The starting design was an antibody Fv, modelled against an acidic helix and a neighbouring strand of a bacterial DUF3467 domain-containing protein. All structures here were predicted, and every verdict on binding came from computed assessment of their interfaces, not from measurement.

Target: MEGYNTSIEYKGATFMIQTQDKGPAFNYIESLIYLSGRLIASKRLNYTAHLEKPNLKEIIQQMVEDLHAEVLDEIVEGKYDKFLE

Starting design, numbered sequentially along each chain: VH: EVQLLESGGGLVQPGGSLRLSCAASGFTVRDYRMSWVRQAPGKGLEWVSSIRRIGGKTYYADSVKGRFTISRDNSKNTLYLQMNSLRAEDTAVYYCAREKLIIKYLSLDMDVWGQGTTVTVSS VL: QAVLTQPASLSASPGASASLTCTLRSGINVGDYNIYWYQQKPGSPPQYLLRYYSDSNKQQGSGVPSRFSGSKDASANAGILLISGLQSEDEADYYCMIQQGGLSVFGGGTKLTVL

VH met the target helix with arginines: Arg30 paired with target Asp66, Arg53 with Asp73, and Arg33 and Arg52 with Glu77. Its CDR-H3 loop covered a hydrophobic patch shared by helix and strand, while VL touched the target loop at Lys11. Each round altered the template, meaning the best design so far.

Round 1 changed VH Ser107 to Pro, where the serine grazed target Val76. The variant ranked far worse and could not be placed reliably on the target. Proline may have forced an unsuitable backbone shape on CDR-H3.

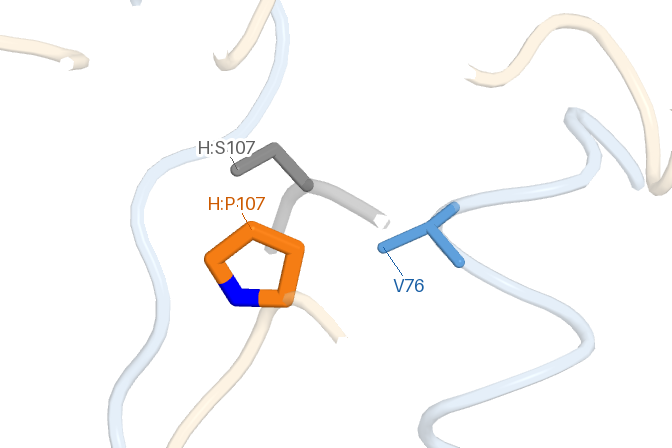
VH Ser107 to Pro beside target Val76, with the old side chain gray, the new one orange and the target blue. Each close-up shows one of several predicted models, with close polar atoms joined by dashes; the text follows the consensus of the predictions, so the two can differ.

Round 2 changed VH Arg53 to Lys in CDR-H2. The arginine formed a salt bridge with target Asp73 and a hydrogen bond to the backbone of Ala69. Predicted binding was far weaker. No dependable pose emerged, suggesting that positive charge alone could not replace the reach and hydrogen bonding of arginine's guanidinium group.

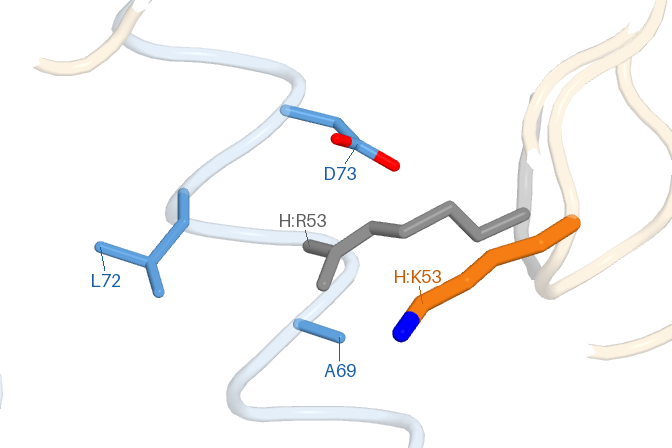
VH Arg53 to Lys, with target Ala69, Leu72 and Asp73.

Round 3 combined VH Arg53 to His, at the same helix contact, with VH Tyr105 to Leu, where the tyrosine brushed target Glu9 and Tyr10. This was a far poorer predicted binder, and its placement was uncertain. Histidine, short and mostly neutral, probably could not keep the salt bridge, though either substitution may have contributed.

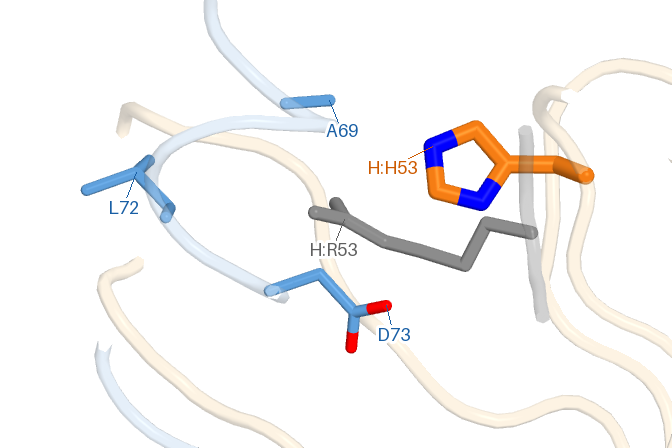
VH Arg53 to His, with target Ala69, Leu72 and Asp73.

In round 4, VH Arg53 to Leu put a hydrocarbon where the arginine had bonded to target Ala69 and Asp73. A large predicted loss followed, with no trustworthy pose. Like lysine and histidine, leucine lacks the guanidinium group that this site seemed to need.

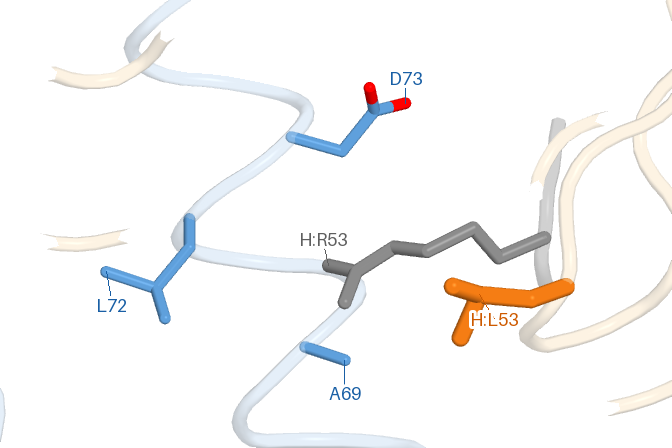
VH Arg53 to Leu, with target Ala69, Leu72 and Asp73.

Round 5, VH Tyr105 to Phe, removed the hydroxyl from the ring that skimmed target Glu9 and Tyr10. The ranking hardly moved, and the template stayed. Phenylalanine still brushed Glu9, so the hydroxyl apparently added little.

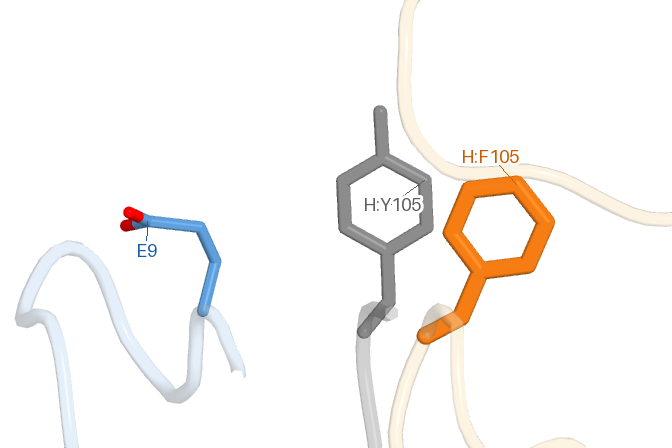
VH Tyr105 to Phe beside target Glu9.

Round 6 changed VL Tyr53 to Pro, replacing a CDR-L2 ring that rested against target Lys11. By the model, the variant was less likely to bind. Its pose was unresolved, but losing the ring or distorting the loop could each explain the decline.

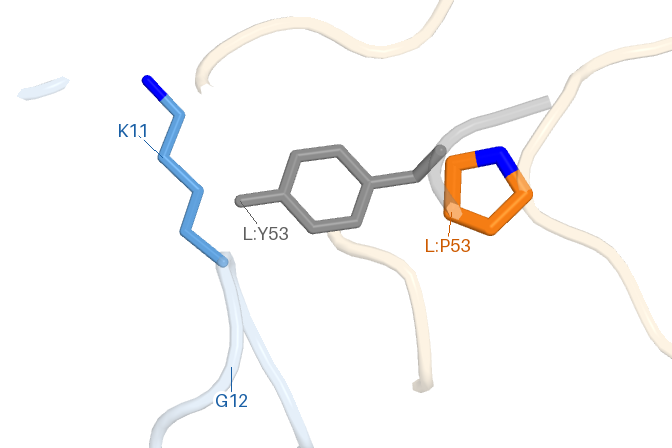
VL Tyr53 to Pro, overlaid on the template's pose, with target Lys11 and Gly12.

Round 7 paired VH Tyr105 to Lys with VL Asp32 to Tyr. The original tyrosine lay lightly against target Glu9 and Tyr10, and the aspartate's backbone hydrogen-bonded to target Lys11. The pair ranked far worse and gave no reliable complex. Both substitutions made the binder more positive, perhaps unfavorably near Lys11, but their effects could not be separated.

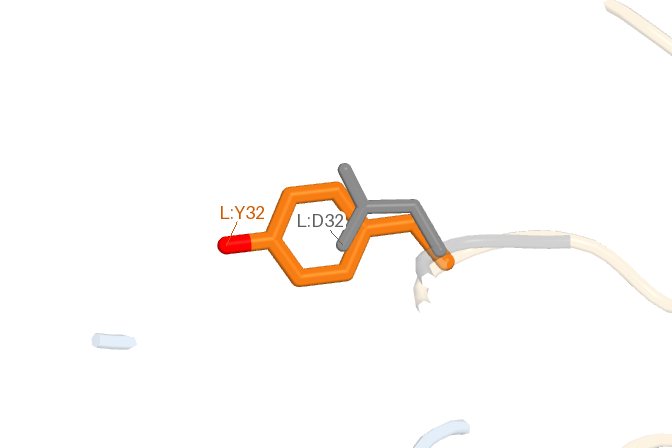
VL Asp32 to Tyr, overlaid on the template's pose, with no target residue close enough to draw.

Round 8 brought together VH Arg30 to Lys and VL Gly101 to Leu. The arginine paired with target Asp66, while the glycine just reached target Glu77. Predicted binding was about the same, and neither substitution was kept. Lys30 made no lasting contact, whereas VL Leu101 bonded backbone to backbone with Glu77. VH Arg53 and VH Leu101 also settled against target Asp73 and Val76, respectively, so gains may have offset the lost salt bridge.

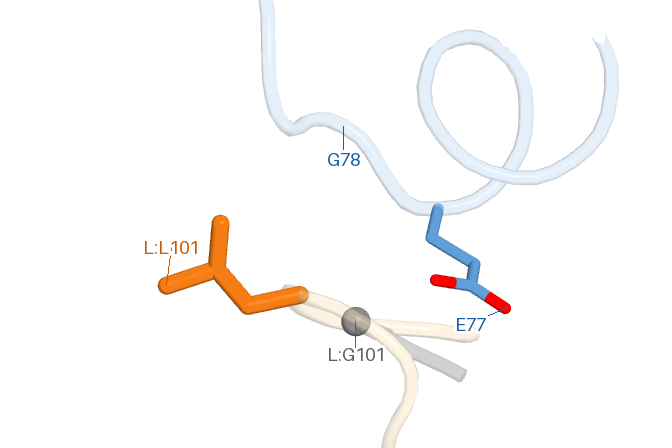
VL Gly101 to Leu, with target Glu77 and Gly78.

Round 9 changed VH Leu106 to Gly, removing a CDR-H3 side chain nestled among target Ile8, Tyr10, Leu72, Ile75 and Val76. The variant was predicted to bind far more tightly and became the template. Gly106 formed a hydrogen bond between its backbone and that of target Glu9. VH Leu101 now leaned on target Val76 and VH Ile103 on target Ile8, although VH Arg52 lost its packing against target Asp73. The leucine's bulk had probably held this part of the loop off the strand, and glycine let it approach while neighbours covered the hydrophobic patch.

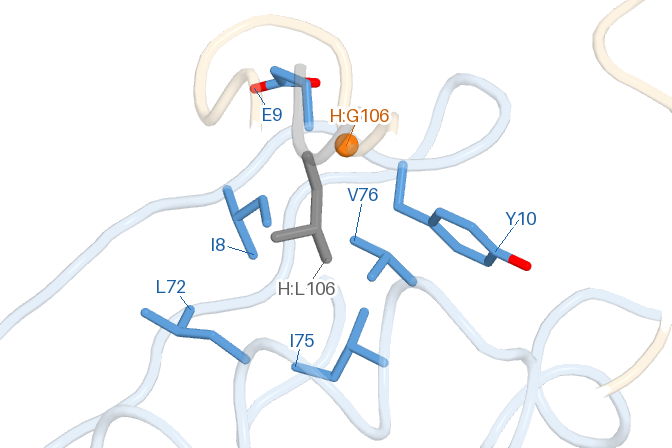
VH Leu106 to Gly, with target Ile8, Glu9, Tyr10, Leu72, Ile75 and Val76.

Round 10 tried VH Ile103 to Glu. Besides touching target Ile8, the isoleucine shared a backbone hydrogen bond with target Glu9. The variant ranked level with the template and was set aside. Glu103 lay against target Leu72 instead, which VH Leu101 also reached, and VH Arg53 gained packing on target Ala69. This rearrangement may have compensated for the lost strand contacts.

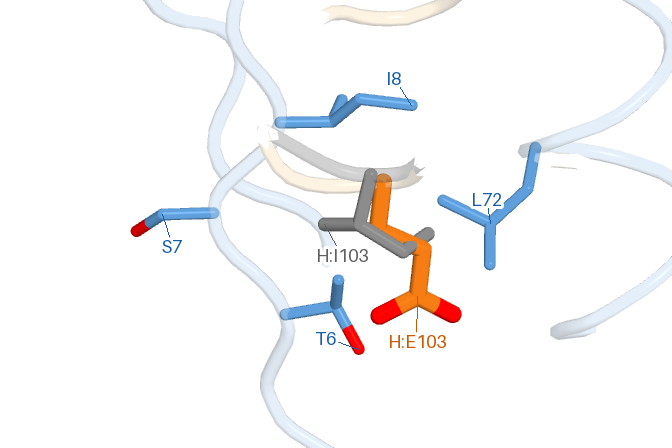
VH Ile103 to Glu, with target Thr6, Ser7, Ile8 and Leu72.

Round 11 changed VH Lys104 to Trp, at a position that in this template only grazed target Glu9. The result was a poorer predicted binder. Tryptophan grazed Glu9 too, so the contacts did not explain the loss; a positive charge may have helped near this acidic surface.

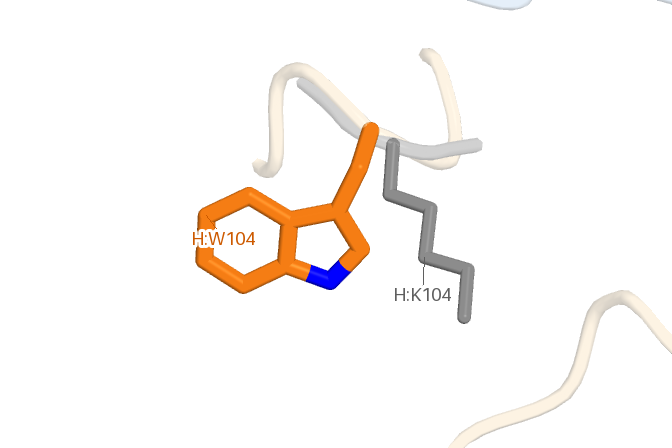
VH Lys104 to Trp, with no target residue close enough to draw.

Round 12 joined VL Tyr33 to Asp with VL Gly102 to Pro. The tyrosine had no persistent target contact, and the glycine scarcely reached target Glu77. Together they ranked better, and both entered the template. Asp33 formed a salt bridge with target Lys11, and Pro102 rested on Glu77. VH Arg52 also packed against Glu77, while VL Tyr53 gained a hydrogen bond to the Lys11 backbone. Charge pairing and a closer fit plausibly helped, but neither substitution was tested alone.

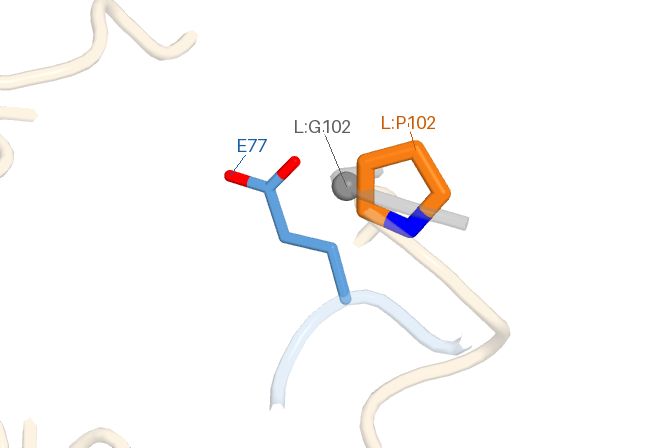
VL Gly102 to Pro beside target Glu77.

Round 13 reversed a charge with VL Asp32 to Arg, where the aspartate now only brushed target Lys11. The model found binding about equally likely, leaving the template in place. Arginine made glancing contact with target Lys11, Leu84 and Glu85, apparently too peripheral for its charge to matter much.

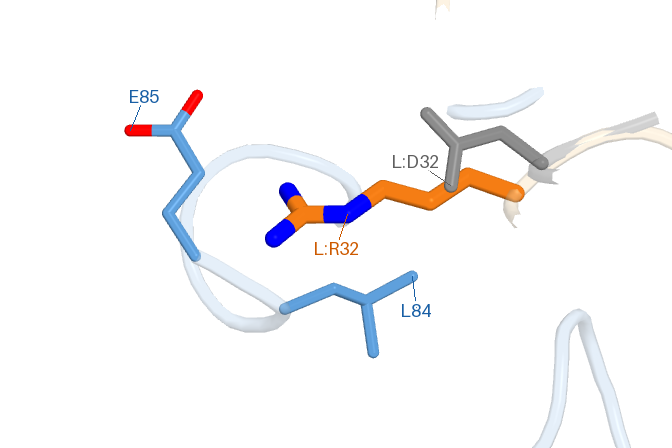
VL Asp32 to Arg, with target Leu84 and Glu85.

Round 14 changed VH Gly55 to Ser, at a CDR-H2 position without a stable target contact. It brought a predicted gain and was carried forward. Serine only skimmed target Glu70, while VH Arg52 shifted its packing from target Glu77 to Asp73. So faint a contact hardly explained the gain, which may have come from steadying the loop.

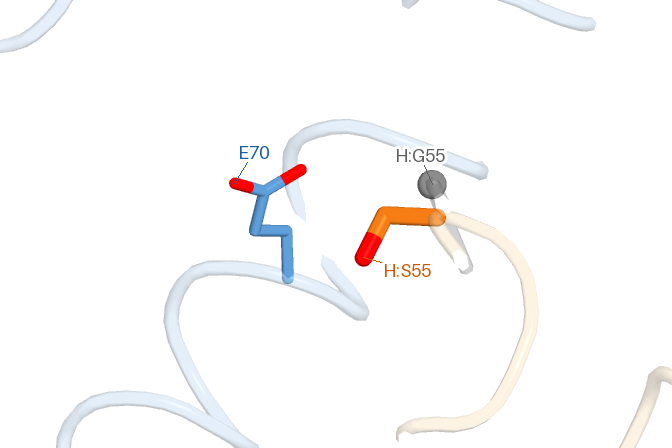
VH Gly55 to Ser beside target Glu70.

Round 15 combined VH Arg52 to Gly with VH Tyr105 to Val. The arginine formed salt bridges with target Glu70 and Glu77 and lay across Asp73, whereas the tyrosine merely brushed target Glu9. The variant was predicted to bind far more weakly. Gly52 held no consistent contact, and Val105 still brushed Glu9. The lost salt bridges were the likelier cause, although valine could have contributed.

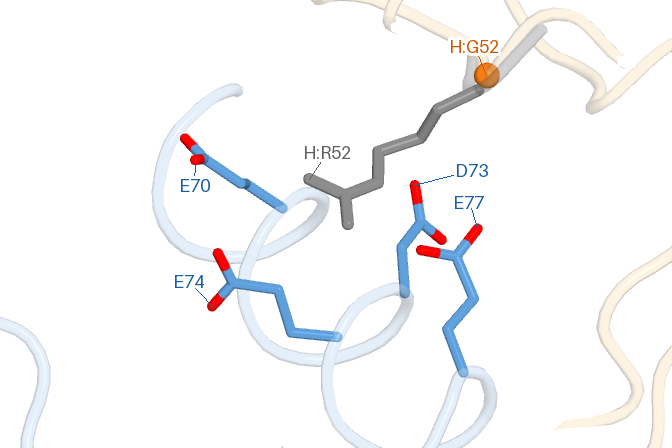
VH Arg52 to Gly, with target Glu70, Asp73, Glu74 and Glu77.

Round 16 changed VH Arg30 to Thr, replacing the partner of target Asp66. The ranking was essentially unchanged, and the template stood. Threonine made no lasting contact, which suggested, in keeping with the earlier lysine variant, that this salt bridge was dispensable.

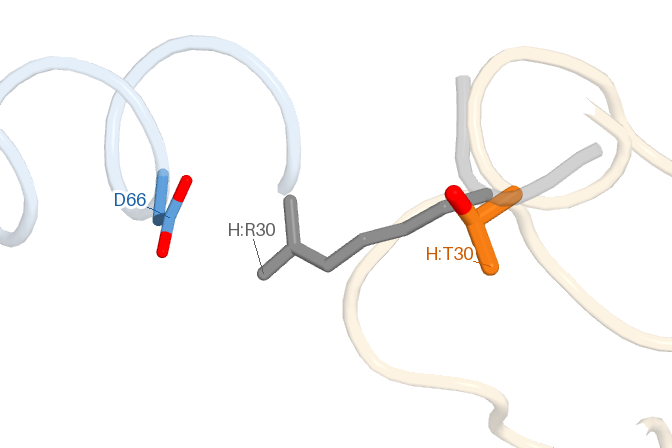
VH Arg30 to Thr beside target Asp66.

The best design overall came from round 14 and carried VH Gly55 to Ser, VH Leu106 to Gly, VL Tyr33 to Asp and VL Gly102 to Pro. It ranked far better than the start, and its interface was predicted with confidence.

Final design: VH: EVQLLESGGGLVQPGGSLRLSCAASGFTVRDYRMSWVRQAPGKGLEWVSSIRRISGKTYYADSVKGRFTISRDNSKNTLYLQMNSLRAEDTAVYYCAREKLIIKYGSLDMDVWGQGTTVTVSS VL: QAVLTQPASLSASPGASASLTCTLRSGINVGDDNIYWYQQKPGSPPQYLLRYYSDSNKQQGSGVPSRFSGSKDASANAGILLISGLQSEDEADYYCMIQQGPLSVFGGGTKLTVL

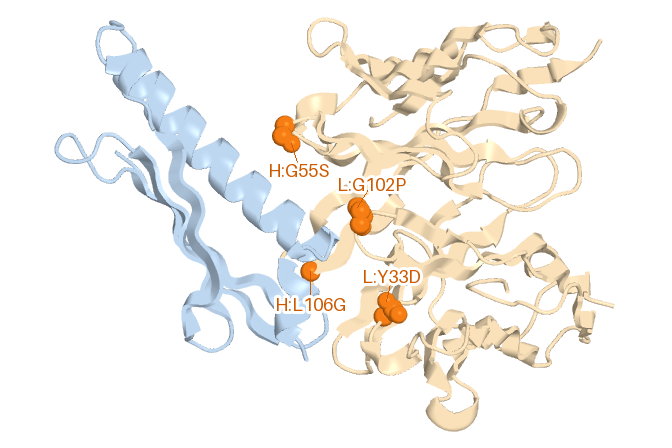
The final complex, with the target pale blue, the binder pale orange and side chains that differ from the start as orange spheres.

Against the target's acidic helix, the predictions favored arginine at VH 53, facing Asp73, and probably at VH 52, spanning Glu70 and Glu77. VH Arg33 and Tyr59 also held target Glu77 but were never varied. Serine was preferred to glycine at VH 55. Along the strand, the predictions favored glycine at VH 106 for backbone pairing with target Glu9, with VH Leu101, Ile103 and Leu108 covering target Ile8 and Val76, although position 103 also accepted glutamate. In VL, they favored Tyr53 beside target Lys11 and, as a pair, an acidic Asp33 for that lysine and a compact Pro102 against target Glu77.

VH 30 and VL 32 tolerated the single substitutions tried, and VH 105 accepted phenylalanine, while its non-aromatic replacements appeared only in pairs that ranked far worse. The predictions argued against replacing VH Arg53, even with lysine, and against leucine's bulk at VH 106, tryptophan at VH 104, and proline at VH 107 or VL 53.